Biochemist: The target is a PadR-like family transcriptional regulator, with this sequence: MRNEMIKGYIDAIILSILQNGDAYGYEITKIVNASTEGAFELKEGTLYPALKRLEANGFIEGYWDERDAGPRRRYYRITEEGQGKLARNKESWVRNTHIINQFLGGLGHGQGGPLSEPNT

The binder is a nanobody, starting from: QVQLQESGGGLVQPGGSLRLSCAASGFIFSWRRMYWVRQAPEKGLEWVSTIEAIDGATMYKDSVKGRFTVSRDNAKNTLYLQMNSLKPEDAAQYYCATKGGRGAPTEYRGQGTQVTVSS

Structure prediction before any mutation:
């Protein structure tokens, strides 16, 4: 059973990986799969539609790099627009987790609802 | 900001060994494919070895296969090159490198470390 919450954030995850450096598709899947320790498996059927969507929106761009030994690979790099999108995704994530944690954060003091500080 | 700093070069005789290190910072090292490249006098940059980020798969220039071993320690953000059975043609400035990003050159390199092989 796939983790649908992580799949719903796949565009932001890809942008985060590409902000760290250019990468090709299979490399992106390996990073995601290693980082989630098997809790989520990023497959080609999710990856390439996401890359295509990100490229169509101008958040990433593809290019061919032949400087390595071995076959030519299509690398992706984040654009300026993509960095802006990622920054907004990060801000939204911080805000949303703050809100959710007021209910799911499980603070063990006398609560009558979400009265706790979001960082506790 | 990608920062790379090589060390471990020196003077060795033919047949000798050296171990180069590359300290990395300013990026998530464990996500990055890494390279060793070298530059000898009157020659351009020459690819030596690659190590993949996740599975650690390695590739080598034919002339160094069996003599050089690339490795990485992701916990220490460090790339290594063990060079054995050194030959005069291995003498060069050695650089570790990684792919560039938006608005950057196609690759980043450190300042390099000099390897000299002489009798």
């Amino acid at each position: 059973m796939r983790n649908e919450m992580i799949k719903g954030y796949i565009d932001a995850i890809i942008l985060s990986i590409l902000q760290n450096g250019d990468a090709y598709g299979y490399e992106i899947t390996k990073i995601v799969n290693a980082s989630t320790e098997g809790a989520f498996e990023l497959k080609e059927g999710t990856l390439y539609p996401a890359l295509k969507r990100l490229e169509a929106n101008g958040f990433i761009e593809g290019y061919w790099d032949e400087r390595d030994a071995g076959p030519r690979r299509r690398y992706y790099r984040i654009t300026e627009e993509g960095q802006g999108k990622l920054a907004r995704n990060k801000e939204s994530w911080v805000r949303n987790t703050h809100i959710i944690n007021q209910f799911l954060g499980g603070l063990g003091h006398g609560q009558g609802g979400p009265l706790s500080e979001p960082n506790t | 900001q990608v920062q790379l700093q090589e060390s471990g070069g020196g003077l060795v005789q033919p047949g000798g060994s050296l171990r180069l290190s590359c300290a990395a910072s300013g990026f998530i090292f464990s996500w990055r494919r890494m390279y060793w490249v070298r530059q000898a006098p009157e020659k351009g940059l020459e690819w030596v070895s690659t190590i993949e980020a996740i599975d650690g798969a390695t590739m080598y220039k034919d002339s160094v296969k069996g003599r050089f071993t690339v490795s990485r320690d992701n916990a220490k953000n460090t790339l290594y090159l063990q060079m054995n059975s050194l030959k005069p043609e291995d003498a060069a400035q050695y650089y570790c490198a990684t792919k560039g990003g938006r608005g950057a050159p196609t690759e980043y390199r450190g300042q390099g470390t000099q390897v000299t092989v002489s009798s």

Where is the site?

Structural biologist: It spans helices and a loop from target Ile17 to Ser35, and strands, loops and a helix from Tyr63 to Gln83. Numbering is sequential along each chain, with no antibody scheme. Every structure and outcome here is computed, and none is measured. Each variant is compared with the reference, the best design so far.

Biochemist: Is the binder predicted to be weaker or stronger with W31V and R33T?

Structural biologist: Much weaker. In CDR1, Trp31 lies against target Ile17, Asn20 and Ile31, while Arg33 forms a salt bridge with target Asp68 and a hydrogen bond with Tyr75. The shorter replacements probably cannot reach these partners, though the variant has no reliable pose to confirm it.

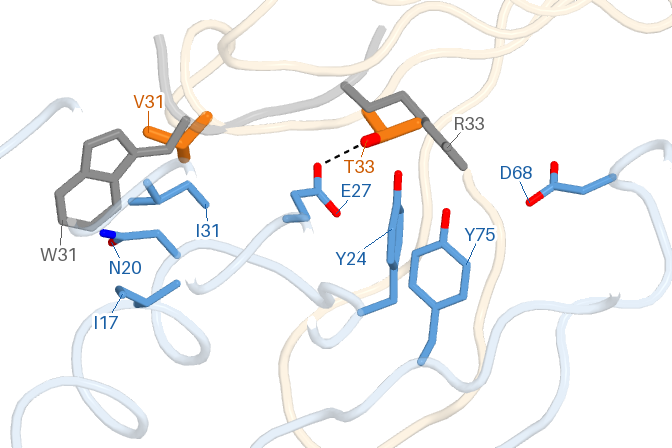
W31V and R33T near target Ile17, Asn20, Ile31, Asp68 and Tyr75, with old side chains gray, new ones orange and target residues blue. Here and below, any dashes link polar atoms that lie close in one sampled model; the discussion ignores those that don't recur across predictions.

Biochemist: Do W31D and R33I push predicted affinity up or down?

Structural biologist: Far down, and the binder's placement is uncertain. Aspartate would bring a charge to the target's isoleucines, and isoleucine cannot replace the polar bonds of binder Arg33. Either could explain the loss.

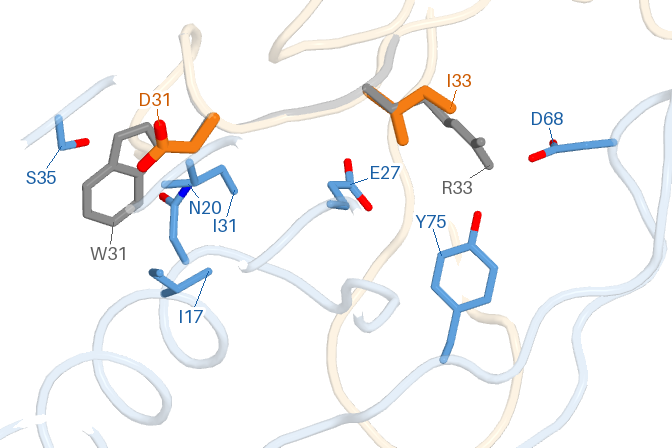
W31D and R33I laid onto the reference pose, near target Ile17, Ile31, Asp68 and Tyr75.

Biochemist: Assume R32N and T106D are introduced. Is binding predicted to drop?

Structural biologist: Yes, steeply, leaving no trustworthy pose. Binder Arg32 rests on target Asn20 and Gly21 and hydrogen-bonds to the Asn20 backbone, which asparagine may be too short to do. Thr106 in CDR3 only grazes target Arg67, but its replacement could also contribute.

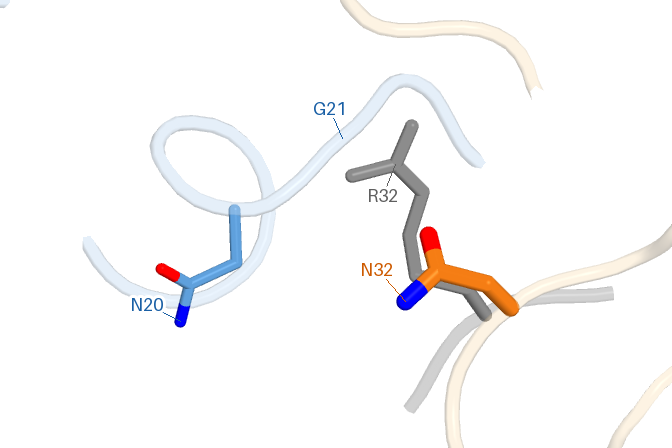
R32N beside target Asn20 and Gly21.

Biochemist: Weaker or stronger in the predictions: F27N with G101Y?

Structural biologist: Weaker. Binder Phe27 only brushes target Asn20, and Gly101 hardly meets target Asp22 and Arg77, so contacts explain little, and the new pose is unclear. Losing an aromatic ring or a flexible glycine might alter the loops' shapes.

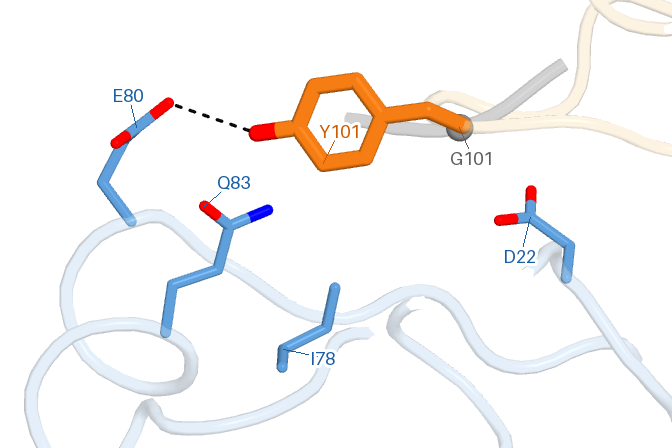
G101Y with target Asp22, Ile78, Glu80 and Gln83.

Biochemist: Which way would you expect I54F and K99M to move affinity?

Structural biologist: Neither direction, it seems, so the reference stays. In CDR2, Phe54 keeps the contacts of Ile54 with target Lys30 and Ile31, but not Ala34. Binder Lys99 pairs with target Asp65 and leans on Tyr75, close to the like-charged Arg67; Met99 lies against target Tyr63 instead. Binder Arg33 picks up a salt bridge to Asp65, while binder Asp55 loses its bridge to Lys30. Gains and losses may cancel.

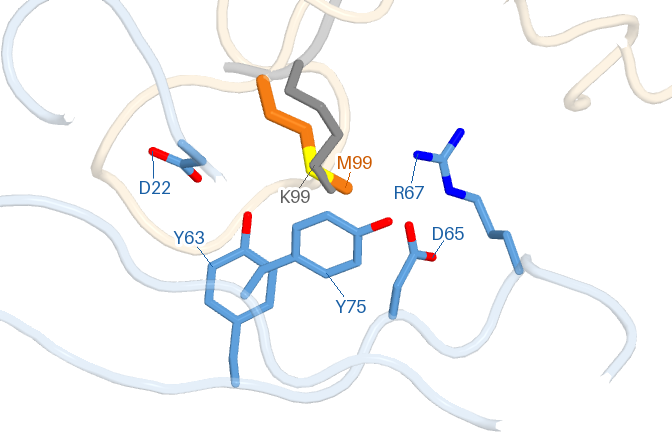
K99M among target Tyr63, Asp65, Arg67 and Tyr75.

Biochemist: Suppose I28V and G100A go in. Does predicted binding fall?

Structural biologist: Yes, it falls. Binder Ile28 sits against target Asn20 and hydrogen-bonds to it through its own backbone, while Gly100 skims target Asp22. Valine may pack less well, or alanine may restrict CDR3, but the pose is too uncertain to tell.

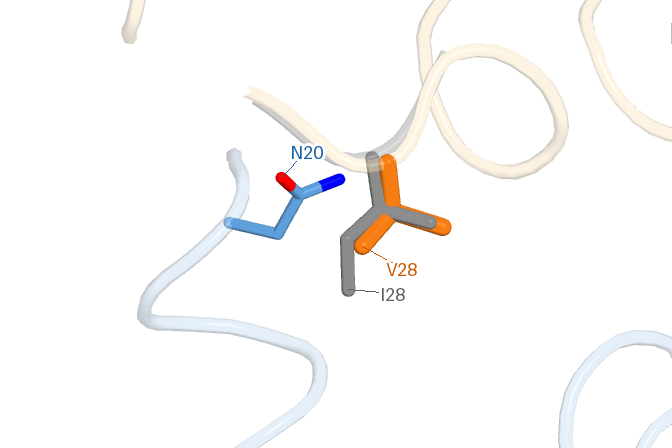
I28V beside target Asn20.

Biochemist: Is modelled binding weaker or stronger with Y35F and R102K?

Structural biologist: Neither, and they are not kept. Binder residue 35 just grazes target Asp68 either way. Arg102 lies along target Ile78, Thr79 and Glu80, forming a salt bridge with the last, whereas Lys102 hardly touches that patch. A new hydrogen bond from binder Glu52 to target Tyr24 may compensate.

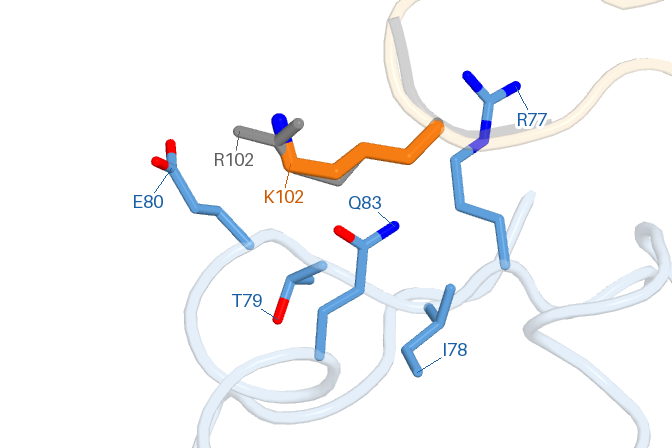
R102K near target Ile78, Thr79, Glu80 and Gln83.

Biochemist: What is your view of I28L with K99Y: predicted affinity up or down?

Structural biologist: Sharply down, with no dependable placement. Tyrosine cannot keep the salt bridge to target Asp65, but neither can methionine, and that variant holds level. The ring's bulk, or leucine's different branching beside target Asn20, may therefore matter more than the lost charge.

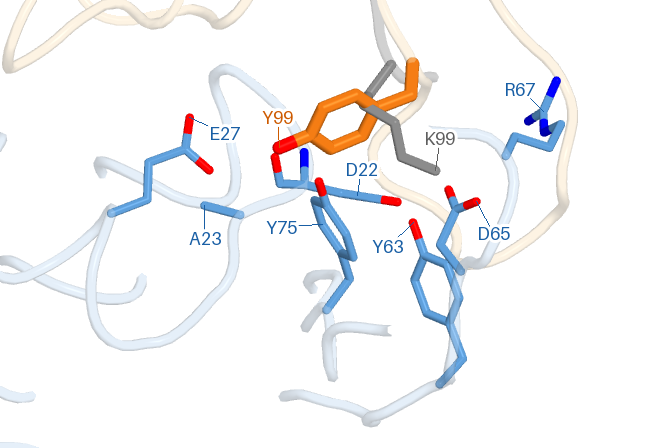
K99Y laid onto the reference pose, near target Tyr63, Asp65, Arg67 and Tyr75.

Biochemist: Assume W31Y and E52A are made. Is binding expected to drop?

Structural biologist: Yes, greatly. Removing binder Glu52 should ease repulsion from target Glu27, yet no benefit shows. Tyrosine may cover target Ile17 and Ile31 less well than tryptophan, or the glutamate may have another role; no clear pose emerges to decide.

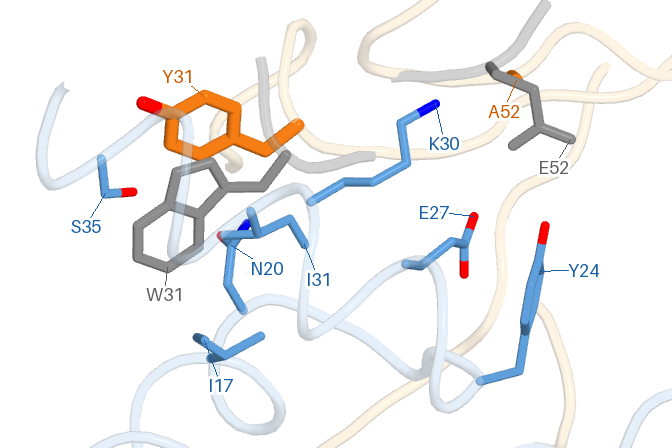
W31Y and E52A with target Ile17, Asn20, Tyr24, Glu27 and Ile31.

Biochemist: Weaker or stronger, as computed: I28T with E107L?

Structural biologist: Weaker, with an unsettled pose. Threonine offers target Asn20 less nonpolar surface than isoleucine does. Binder Glu107 has no consistent target partner in this reference, so contacts cannot explain any part it plays.

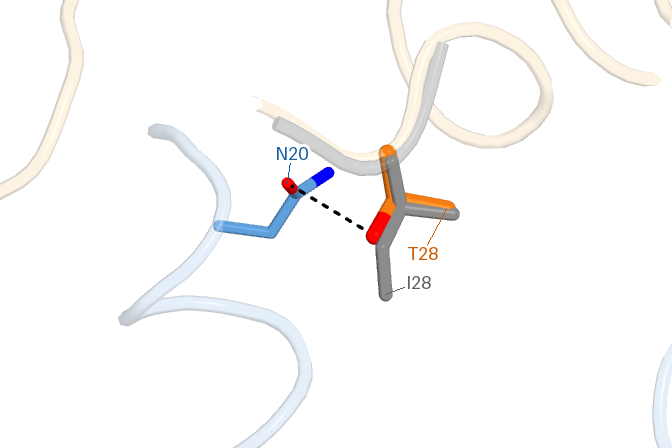
I28T next to target Asn20.

Biochemist: Do I28L and R32H send modelled affinity up or down?

Structural biologist: A long way down. Both original residues press on target Asn20, and histidine lacks arginine's reach and is mostly uncharged. That shared grip is plausibly disturbed, though the new contacts cannot be assigned.

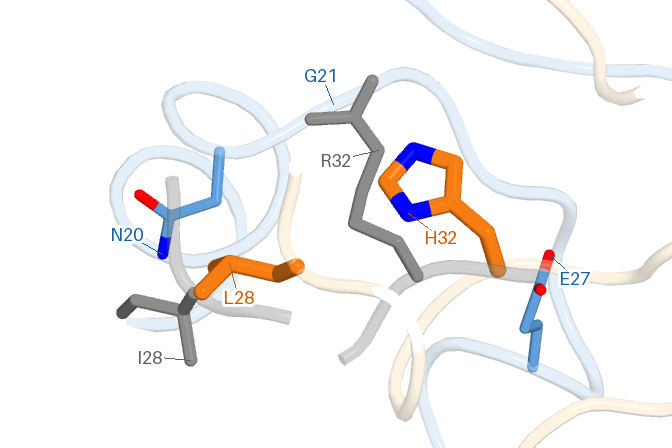
I28L and R32H around target Asn20, Gly21 and Glu27.

Biochemist: Suppose R32Y and T106R are introduced. Is binding predicted to drop?

Structural biologist: No, it is predicted to rise, and this variant becomes the reference. Tyr32 still rests on target Asn20 and Gly21, and its hydrogen bonding extends from the backbone of Asn20 to those of Ile17 and Gly21. Arg106 reaches target Tyr63, an aromatic surface suited to arginine's flat tip, despite the like charge of target Arg77 nearby.

The pose also shifts. Binder Arg33 gains packing with target Tyr24 and Arg73 and a backbone hydrogen bond to Glu27, while binder Ile28 loses its hydrogen bond and Asp55 its salt bridge. Neither replacement can take the credit alone.

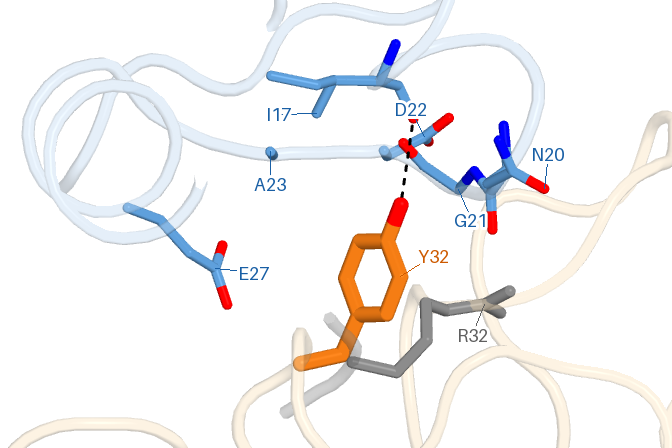
R32Y with target Ile17, Asn20, Gly21 and Glu27.

Biochemist: Against that reference, are I28D and R102L predicted to make binding weaker or stronger?

Structural biologist: Much weaker. In the shifted pose, Ile28 still meets target Asn20, and Arg102 now lies against target Gln19 and Asn20. Aspartate removes nonpolar bulk and leucine may suit those amides poorly, but the variant cannot be placed reliably.

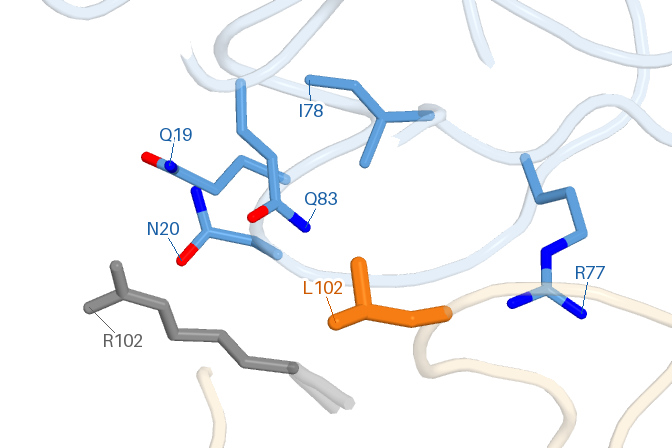
R102L laid onto the reference pose, near target Gln19, Asn20 and Ile78.

Biochemist: And R102T with R106W: expected affinity up or down?

Structural biologist: Far down, without a credible pose. Threonine may fall short of target Gln19 and Asn20, and tryptophan may fit badly against Tyr63. Any relief of repulsion from target Arg77 seems insufficient.

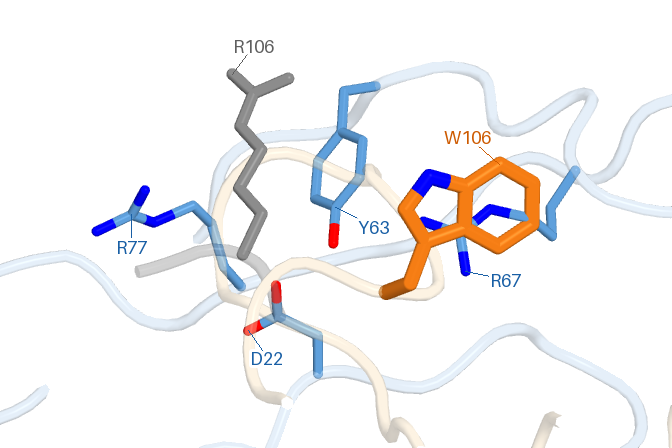
R106W laid onto the reference pose, near target Tyr63, Arg67 and Arg77.

Biochemist: Assume G103E and E107W. Does computed binding decline?

Structural biologist: Yes, severely. In this reference, binder Glu107 forms a salt bridge with target Arg67, which tryptophan cannot make. Gly103 only skims target Arg77, but glutamate there might strain the loop. The resulting arrangement is uncertain.

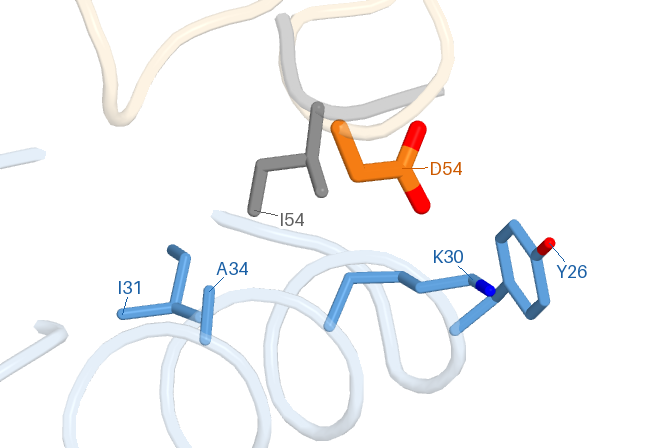
G103E and E107W with target Arg67.

Biochemist: Weaker or stronger, by prediction: I54D with G100S?

Structural biologist: Much weaker, with no firm placement. Ile54 nestles against target Lys30, Ile31 and Ala34. Aspartate might seem a partner for the lysine, but the patch is largely nonpolar, so burying a charge is probably costly. Serine could also crowd the spot where Gly100 brushes target Asn20 and Gly21.

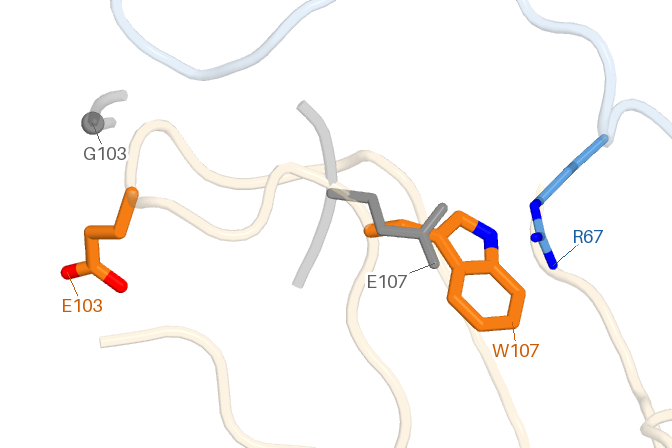
I54D laid onto the reference pose, near target Tyr26, Lys30, Ile31 and Ala34.

Biochemist: Would G100V and R102H move predicted affinity up or down?

Structural biologist: Steeply down. Branched valine may forbid a backbone shape that glycine allows, and histidine may lose arginine's contacts with target Gln19 and Asn20. There is no reliable pose to check either idea against.

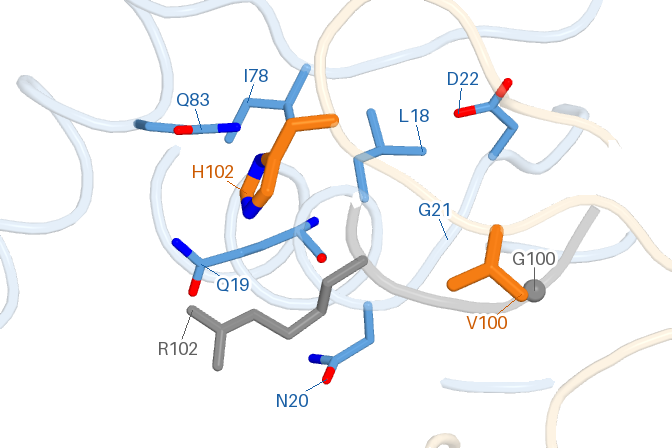
G100V and R102H laid onto the reference pose, near target Gln19, Asn20, Gly21 and Asp22.

Biochemist: Say I54L and G101T go in. Is binding expected to fall?

Structural biologist: Yes, a great deal, and the placement becomes doubtful. Binder Gly101 and target Asn20 share a backbone-to-backbone hydrogen bond, whose geometry threonine could distort. Leucine stays hydrophobic, but may fit target Lys30, Ile31 and Ala34 differently.

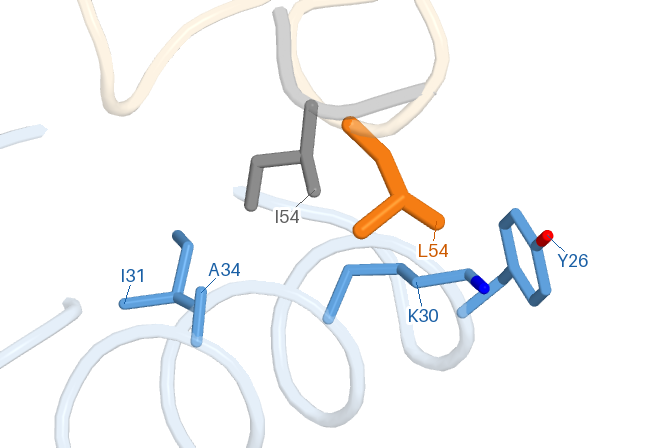
I54L laid onto the reference pose, beside target Lys30, Ile31 and Ala34.

Biochemist: Is the binder predicted to be weaker or stronger with I54F and R102Y?

Structural biologist: Stronger, and both are kept. Phe54 covers target Lys30, Ile31 and Ala34, as isoleucine does. Tyr102 leaves target Gln19 and Asn20 for Ile78, Thr79, Glu80 and Gln83, where its ring offers a broad packing surface.

The backbones of binder Gly100 and Gly101 gain hydrogen bonds to target Asp22 and Arg77 respectively, and binder Met59 meets target Gly70. In exchange, binder Tyr32 and Gly101 lose their bonds to the Asn20 backbone, and Lys99 its backbone bond to Asp22. The changed contacts suggest a role for Tyr102, but no variant isolates it.

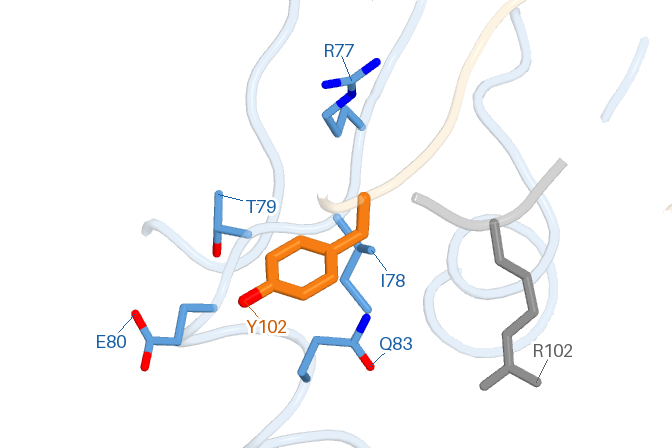
R102Y, with the previous binder laid onto the new pose, near target Ile78, Thr79, Glu80 and Gln83.

Biochemist: Which design is best overall?

Structural biologist: The one carrying R32Y, I54F, R102Y and T106R. It is predicted to bind far better than the start, with moderate confidence in its interface. Its sequence is: QVQLQESGGGLVQPGGSLRLSCAASGFIFSWYRMYWVRQAPEKGLEWVSTIEAFDGATMYKDSVKGRFTVSRDNAKNTLYLQMNSLKPEDAAQYYCATKGGYGAPREYRGQGTQVTVSS

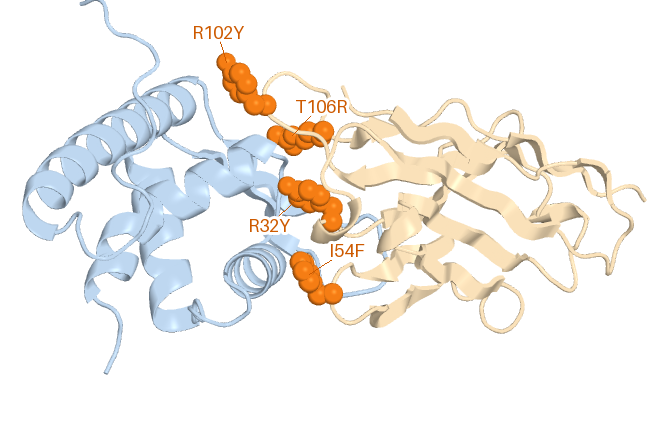
The whole final complex, with the target pale blue, the binder pale orange and side chains that differ from the start as orange spheres.

Biochemist: What does this target want from a binder?

Structural biologist: The predictions favor aromatic residues on its helices and neighboring loops: Trp31 against target Ile17, Asn20 and Ile31; Tyr32 bonding to the Gly21 backbone; Phe54 on Lys30, Ile31 and Ala34; and Tyr102 along Ile78 to Glu80 and Gln83. Around the strands and their connecting loop, they favor long charged side chains: binder Arg33 for target Asp68 and Tyr75, Lys99 for Asp65, Glu107 for Arg67, and Arg106 for packing against Tyr63. Methionine at 99 appears tolerable alongside Phe54.

They disfavor shrinking binder Trp31 or Arg33, replacing Ile28, putting aspartate at the packing positions 28, 31 or 54, and adding side chains to glycines 100, 101 and 103. Since every replacement comes paired with another, each of these preferences remains an inference.